# An antibody against an IS630 family transposase, substitution by substitution

A glutamate on a helix, touched by both antibody chains, was the most distinctive residue of this site. Nearby lay leucines, arginines and an aspartate-rich loop. The target was an IS630 family transposase from Alphaproteobacteria, possibly a single domain of it. All structures were computed, and every verdict on binding was a prediction from a modelled interface, not a measurement.

Target sequence: MRSGISLRDDFDGEGLRLLARQTKDAAQARRLLALASIYDDGSRSDAARLGRVTLRIVRDWVMRFNARGADGLGRLPVIRRG

Starting antibody Fv: VH: QVQLQESGPGLVKPSETLSLTCTVSGFSISKGLWHWVRQAPGKGLEWLGVIHGTGATNYNTPFTSRLTISVDTSKNQFSLKLSSVTAADTAVYYCARSIDGTVPHWGQGTLVTVSS VL: EIVLTQSPDFQSVTPKEKVTITCRASQSISKNLHWYQQKPDQSPKLLIKHASESVSGIPSRFSGSGSGTDFTLTINSLEAEDAATYYCQQLQNGTATFGQGTKLEIK

Here is the predicted structure of the unmutated complex.
Amino acid sequence: MRSGISLRDDFDGEGLRLLARQTKDAAQARRLLALASIYDDGSRSDAARLGRVTLRIVRDWVMRFNARGADGLGRLPVIRRG
Amino acid sequence: QVQLQESGPGLVKPSETLSLTCTVSGFSISKGLWHWVRQAPGKGLEWLGVIHGTGATNYNTPFTSRLTISVDTSKNQFSLKLSSVTAADTAVYYCARSIDGTVPHWGQGTLVTVSS
Amino acid sequence: EIVLTQSPDFQSVTPKEKVTITCRASQSISKNLHWYQQKPDQSPKLLIKHASESVSGIPSRFSGSGSGTDFTLTINSLEAEDAATYYCQQLQNGTATFGQGTKLEIK
Repeated sequence: MRSGISLRDDFDGEGLRLLARQTKDAAQARRLLALASIYDDGSRSDAARLGRVTLRIVRDWVMRFNARGADGLGRLPVIRRG
Repeated sequence: QVQLQESGPGLVKPSETLSLTCTVSGFSISKGLWHWVRQAPGKGLEWLGVIHGTGATNYNTPFTSRLTISVDTSKNQFSLKLSSVTAADTAVYYCARSIDGTVPHWGQGTLVTVSS
Repeated sequence: EIVLTQSPDFQSVTPKEKVTITCRASQSISKNLHWYQQKPDQSPKLLIKHASESVSGIPSRFSGSGSGTDFTLTINSLEAEDAATYYCQQLQNGTATFGQGTKLEIK
């Protein structure tokens, strides 16, 4: 039920692409671009495919971006709970 | 409804800095993508740059050395500074907001003339 | 940089005729191409978004088509108030560009 937390309303896909241009961290940029696809009406499954990660990891990115913006998508630990 | 209004001097001397402010009402500047676009008399639209309410920017390549766009969230304003101006910088300057790649909201435009 | 090239630069047209204006992108932009109308001394006005999507308040005689690099704006039955300059625009990866414009005049 709560697995589909909506992305924050103060960005759109071009906003995330702008943030991705500003970062020197390639992994952060890729995560931002994957989330941009969701703002563009893509599915979370499409974002997982574009980011080459699992759907659960994409949900973690959404939660982190909603909490801290681009900074939340920096050096991420790979921690998952089933 | 979001409304945008440009303000600033209409006459700037060559080699000086052109400075404009866009005042945004009806929407929080912190949440948007904000653009400057200009149009020389009788010419087409020329995109100058964009700023997100967080301060992230990107500039059109010819302007990267002369252009600064900044945001003041406390005043709900964003601004343009273009240094070392010449007659070629004479134009109507528009501020605008983009949504999903489109630009549905524009200010009315302000003419800035660069003349001695 | 993505360059948008419009054709024609200028067209003199008769009311009630069908008018087409083209925009070619220098590289694929999918459907991320948008059309604007600008009348003298006015700000640009969004007409068509994402190549073919309608915009609220815009007359149905305006339509758009295309994908990739080739896009078309169509005015099905031109009216006198459609005399204006038309621009295509893209915004992708934090960079926007406009086409050079197409001026329509009424004969």

The prefixes H: and L: mark the antibody's heavy and light chains, and residues without a prefix belong to the target. Numbering runs sequentially along each chain. Each round began from the best design so far, called the template.

## Round 1

The first substitution was H: asparagine 58 to arginine, in CDR-H2, where the asparagine lay against Arg21 and hydrogen-bonded to it. The modelled interface deteriorated. No reliable pose emerged, but trading a neutral partner of Arg21 for a like charge may have contributed.

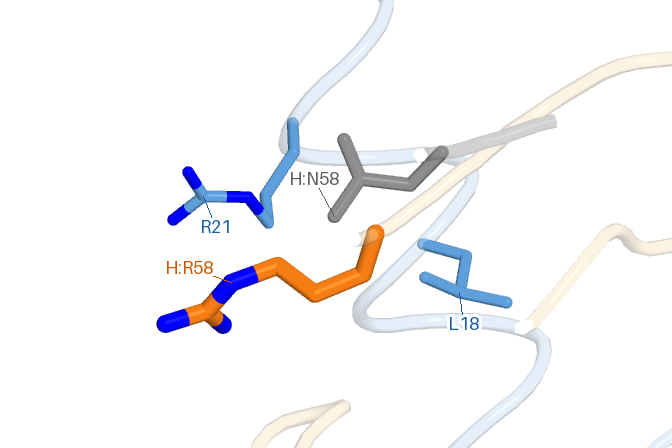
H: asparagine 58 to arginine, with the old side chain gray, the new one orange, and target residues Leu18 and Arg21 blue. In every panel, a dashed line is a polar contact in that particular model; some don't hold up in repeat predictions, and the text doesn't count them.

## Round 2

In CDR-L3, L: leucine 91 to phenylalanine enlarged a side chain resting against Glu14. It was predicted to be neutral and was not kept. The ring met the same glutamate, apparently doing the leucine's job.

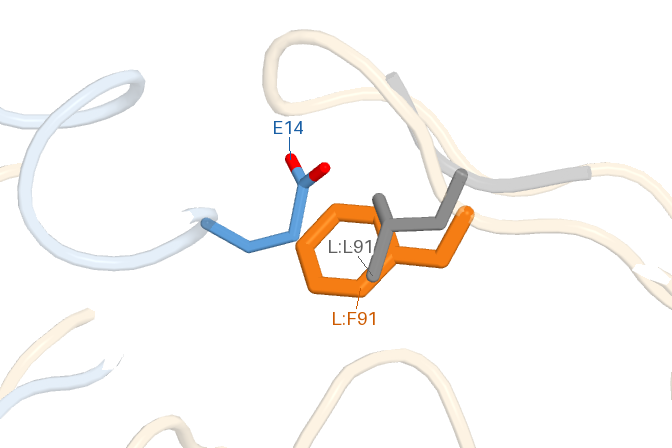
L: leucine 91 to phenylalanine, beside Glu14.

## Round 3

L: glycine 94 to serine altered a CDR-L3 residue whose backbone hydrogen-bonded to Glu14. Predicted binding hardly moved, and the template stayed. Serine instead touched Leu18 and bonded to its backbone, perhaps an even exchange.

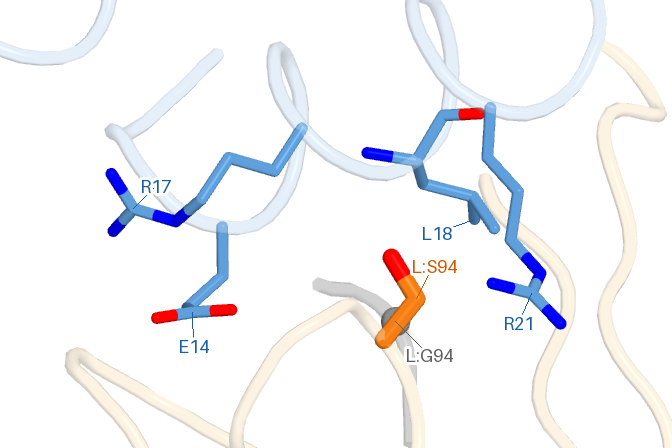
L: glycine 94 to serine, with Glu14, Arg17, Leu18 and Arg21.

## Round 4

H: threonine 54 to tryptophan came with L: leucine 91 to aspartate. The CDR-H2 threonine had grazed Phe11 and Leu19, while the leucine met Glu14. The pair was predicted to be strongly deleterious and gave no dependable pose. Tryptophan may have crowded the surface, or aspartate may have repelled Glu14.

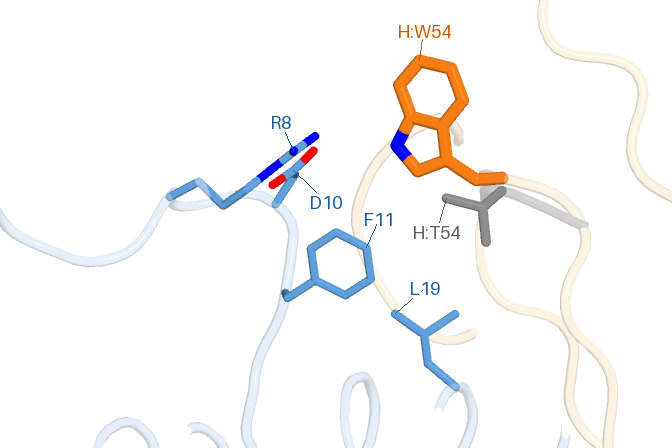
H: threonine 54 to tryptophan, overlaid on the template's pose, with Arg8, Asp10, Phe11 and Leu19.

## Round 5

CDR-H1 received H: serine 30 to tyrosine and H: lysine 31 to leucine. The serine had brushed Asp10, and the lysine had lain against Asp10 while forming a salt bridge with Asp9. The variant was predicted to bind far worse. It could not be placed confidently, though removing a positive charge beside the acidic loop was one plausible cause.

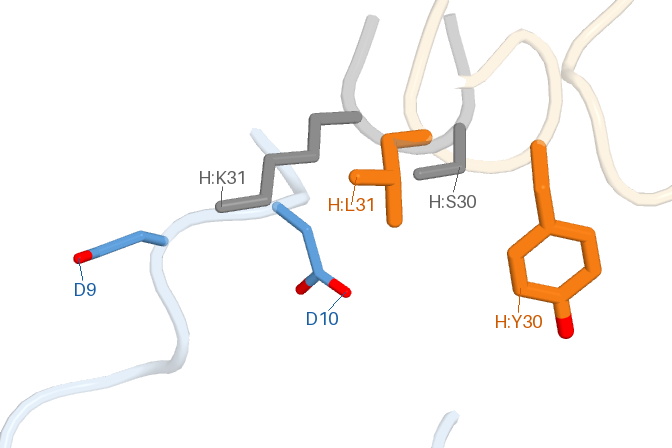
H: serine 30 to tyrosine and H: lysine 31 to leucine, near Asp9 and Asp10.

## Round 6

H: leucine 33 to tyrosine replaced a CDR-H1 side chain seated against Glu14 and Gly15. The modelled interface deteriorated sharply, leaving no convincing pose. Glycine lets a partner approach a helix closely, so there may have been too little room for a ring.

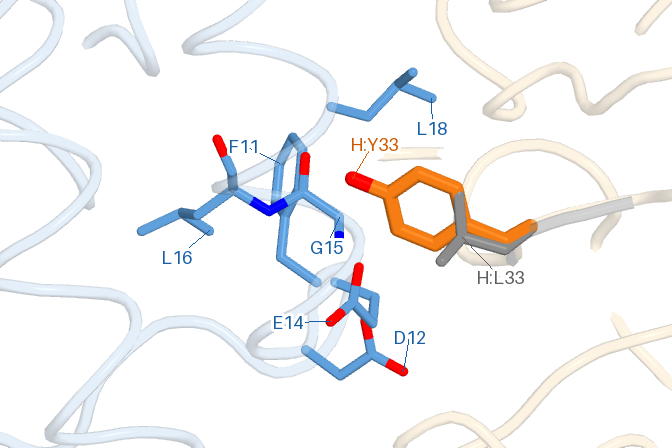
H: leucine 33 to tyrosine, overlaid on the template's pose, with nearby residues including Glu14, Gly15 and Leu18.

## Round 7

L: leucine 91 to phenylalanine returned alongside L: glycine 94 to threonine. Both old residues had contacted Glu14. The pair outperformed the template in silico and replaced it.

L:Phe91 stayed against Glu14, while L:Thr94 kept the backbone bond to it and also nestled against Arg17, Leu18 and Arg21. Elsewhere, H:Thr54 settled onto Leu19, and H:His52 lost its bond to the Asp10 backbone. Since phenylalanine alone had been neutral, threonine's added packing probably mattered, whether by itself or together with the ring.

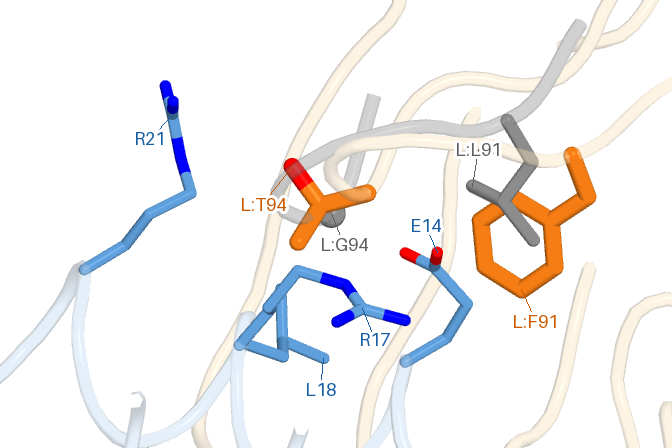
L: leucine 91 to phenylalanine and L: glycine 94 to threonine, with Glu14, Arg17, Leu18 and Arg21.

## Round 8

H: leucine 33 to phenylalanine revisited the contact with Glu14 and Gly15. It was predicted to be very harmful, and no trustworthy pose was found. Phenylalanine lacks tyrosine's hydroxyl, so the bulky ring they share was the likely problem.

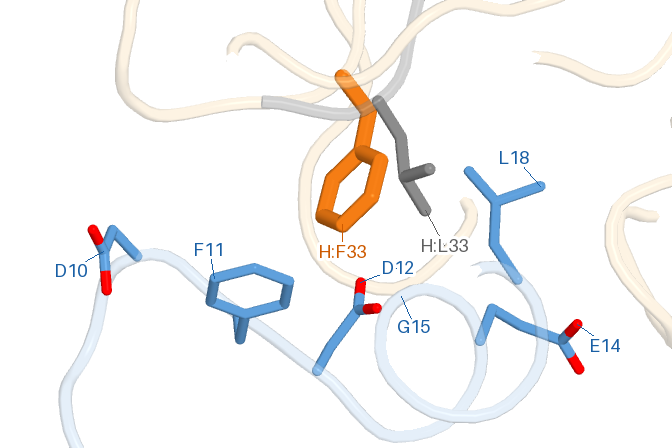
H: leucine 33 to phenylalanine, among residues including Phe11, Glu14, Gly15 and Leu18.

## Round 9

In CDR-H3, H: glycine 101 to arginine changed a residue that scarcely reached Asp12. The modelled interface improved, and the substitution was carried forward. Arginine lay along Glu14 and formed salt bridges with both Glu14 and Asp40. These attractions seemingly outweighed the nearby positive charge of Arg17.

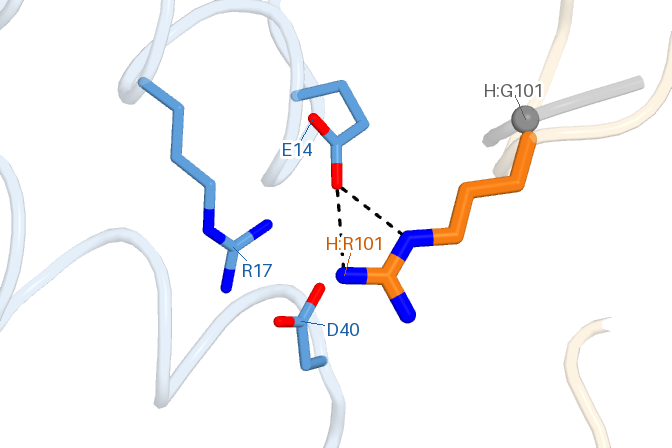
H: glycine 101 to arginine, with Glu14, Arg17 and Asp40.

## Round 10

H: leucine 33 to tyrosine was combined with H: arginine 101 to aspartate. The leucine had touched Glu14 and Gly15, and the arginine had bridged Glu14 and Asp40. The variant badly underperformed in silico, with no credible pose. Tyrosine had already been costly alone, and an acid facing two acids probably added repulsion.

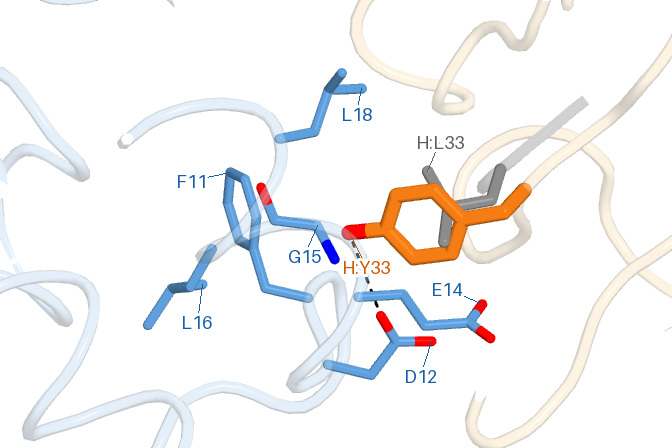
H: leucine 33 to tyrosine, among residues including Phe11, Glu14, Gly15 and Leu18.

## Round 11

H: valine 50 to tyrosine changed a CDR-H2 contact with Leu18, while H: arginine 101 to tyrosine changed the partner of Glu14 and Asp40. Together they were predicted to be highly deleterious. The pose was uncertain, and either crowding near Leu18 or the lost charge could have been responsible.

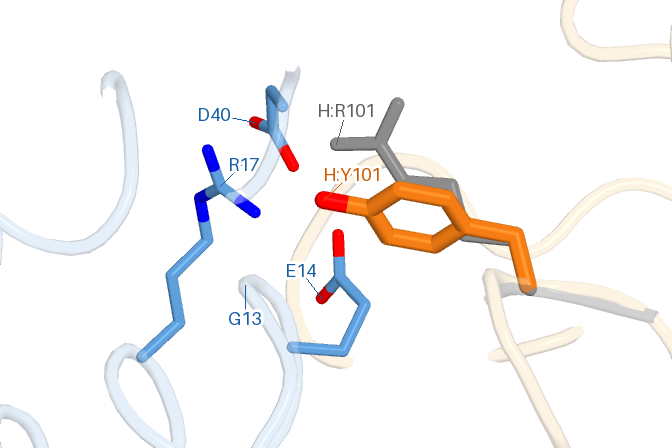
H: arginine 101 to tyrosine, overlaid on the template's pose, with Gly13, Glu14, Arg17 and Asp40.

## Round 12

H: threonine 57 to lysine accompanied H: aspartate 100 to asparagine. In the template, the CDR-H2 threonine skimmed Leu18, Arg21 and Gln22, and the CDR-H3 aspartate bonded through its backbone to Asp12. The pair was predicted to be beneficial, and both were kept.

H:Lys57 only grazed Leu18, H:Asn100 retained the backbone bond, and H:Ala56 lost its contact with Gln22. These contacts did not explain the gain. Both substitutions made the antibody more positive, which may have suited the site's acidic residues.

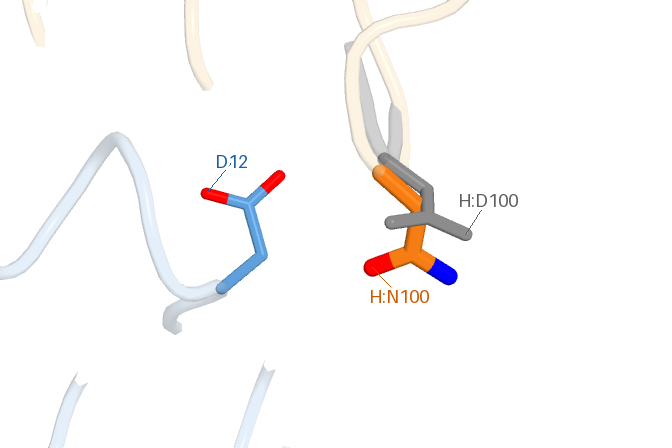
H: aspartate 100 to asparagine, beside Asp12.

## Round 13

H: asparagine 58 to arginine recurred, with the asparagine still touching and hydrogen-bonding to Arg21. This time it was predicted to be harmless, though it was not adopted. Arginine stayed against Arg21 despite their like charges, but without the hydrogen bond. The contrast with round 1 suggested that its cost depended on the surrounding interface.

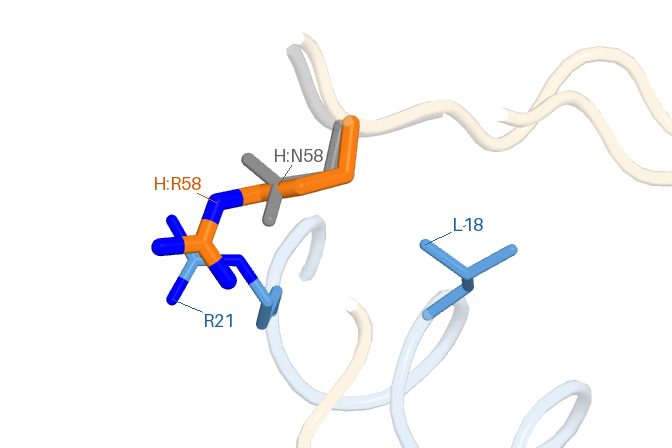
H: asparagine 58 to arginine, near Leu18 and Arg21.

## Round 14

H: histidine 52 to proline was paired with L: asparagine 93 to arginine. The CDR-H2 histidine touched Phe11 and had regained its bond to the Asp10 backbone, while the CDR-L3 asparagine's backbone bonded to Glu14. The modelled interface deteriorated greatly, and no pose was secure. Proline could not have donated histidine's hydrogen bond, and either substitution might have distorted its loop.

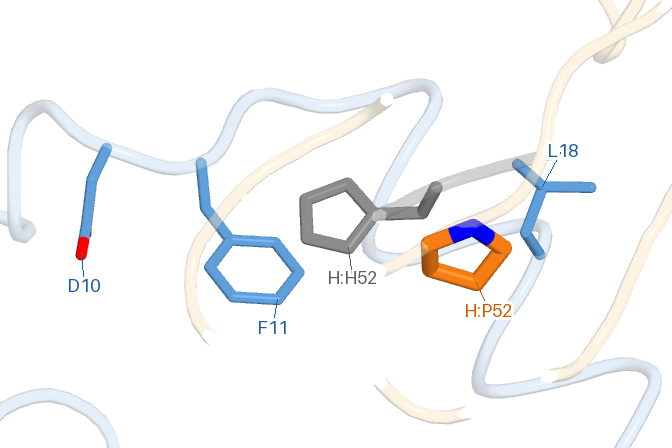
H: histidine 52 to proline, with Asp10, Phe11 and Leu18.

## Round 15

H: arginine 101 to tyrosine appeared with L: glutamine 92 to tyrosine. The arginine had paired with Glu14 and Asp40, whereas the CDR-L3 glutamine merely brushed Glu14. The variant was predicted to bind much worse.

H:Tyr101 still touched Glu14 and hydrogen-bonded to Asp40, but the salt bridges were gone. L:Tyr92 only skimmed Glu14 and Arg17. The lost charge seemed the likelier cause, although it was not tested separately.

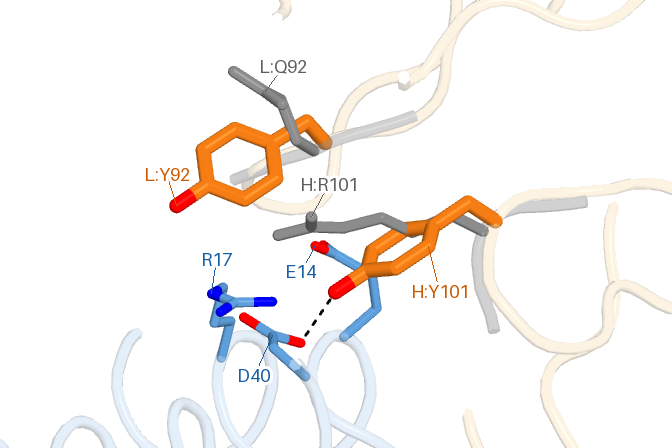
H: arginine 101 to tyrosine and L: glutamine 92 to tyrosine, with Glu14, Arg17 and Asp40.

## Round 16

H: lysine 31 to tyrosine came with L: glutamine 92 to asparagine. By now the lysine touched Asp10 without bridging to Asp9, and the glutamine still grazed Glu14. The pair was predicted to be neutral, so the template stood. Tyrosine lay against Asp9 and Asp10, L:Asn92 remained peripheral, and H:Leu33 reached Leu18. Extra packing may have offset the lost charge.

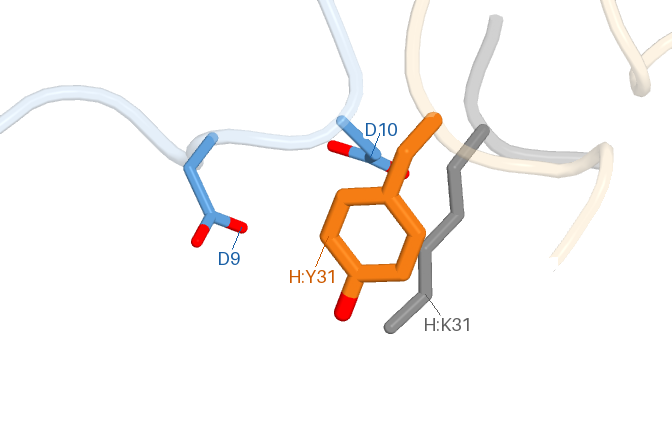
H: lysine 31 to tyrosine, beside Asp9 and Asp10.

## Round 17

H: asparagine 100 to aspartate and H: arginine 101 to glycine restored the original CDR-H3. The asparagine had bonded to Asp12, and the arginine to Glu14 and Asp40. The variant underperformed by a wide margin in silico. Aspartate kept the backbone bond but put a like charge near Asp12, while glycine made no lasting contact. Both changes plausibly spoiled the loop's match to the acidic surface.

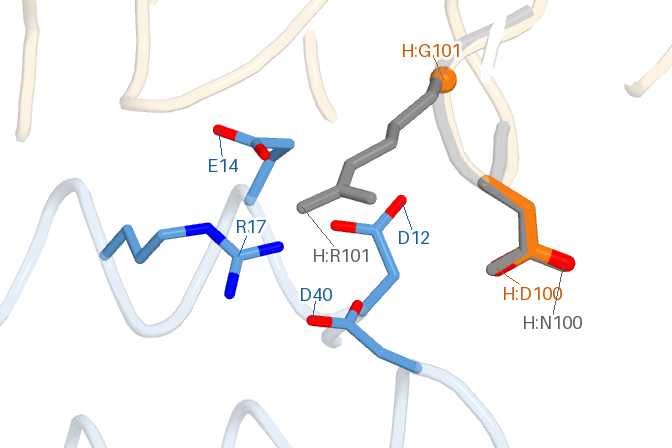
H: asparagine 100 to aspartate and H: arginine 101 to glycine, with Asp12, Glu14, Arg17 and Asp40.

## The resulting design

The best design came from round 12 and carried H:Lys57, H:Asn100, H:Arg101, L:Phe91 and L:Thr94. It was predicted to bind far better than the starting antibody, with moderate confidence in the modelled interface.

Final sequence: VH: QVQLQESGPGLVKPSETLSLTCTVSGFSISKGLWHWVRQAPGKGLEWLGVIHGTGAKNYNTPFTSRLTISVDTSKNQFSLKLSSVTAADTAVYYCARSINRTVPHWGQGTLVTVSS VL: EIVLTQSPDFQSVTPKEKVTITCRASQSISKNLHWYQQKPDQSPKLLIKHASESVSGIPSRFSGSGSGTDFTLTINSLEAEDAATYYCQQFQNTTATFGQGTKLEIK

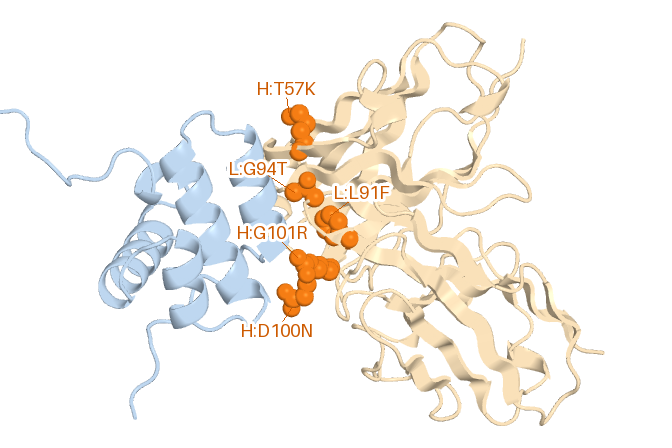
The final complex, with the target pale blue, the antibody pale orange, and side chains that differ from the start as orange spheres.

## What the predictions favored

The predictions favored a long, positive side chain at H:101 to reach Glu14 and Asp40. They also favored a small, branched threonine at L:94 against Arg17, Leu18 and Arg21, with a hydrophobic residue at L:91 against Glu14. Neutral H:Asn100 and positive H:Lys57 were predicted to help as a pair.

The rest of the modelled interface rested on aliphatic H:Leu33, H:Val50 and H:Ala56 against the helix, hydrogen-bonding side chains at H:His52 and H:Asn58, and backbone bonds from CDR-L3 to Glu14.

The predictions most clearly disfavored aromatic rings at H:33, and every variant that gave up H:Arg101 fared far worse. Tyrosine at H:30, H:50 or L:92, leucine at H:31, proline at H:52, tryptophan at H:54, aspartate at L:91 and arginine at L:93 also warranted caution, although each appeared only within a pair predicted to be harmful.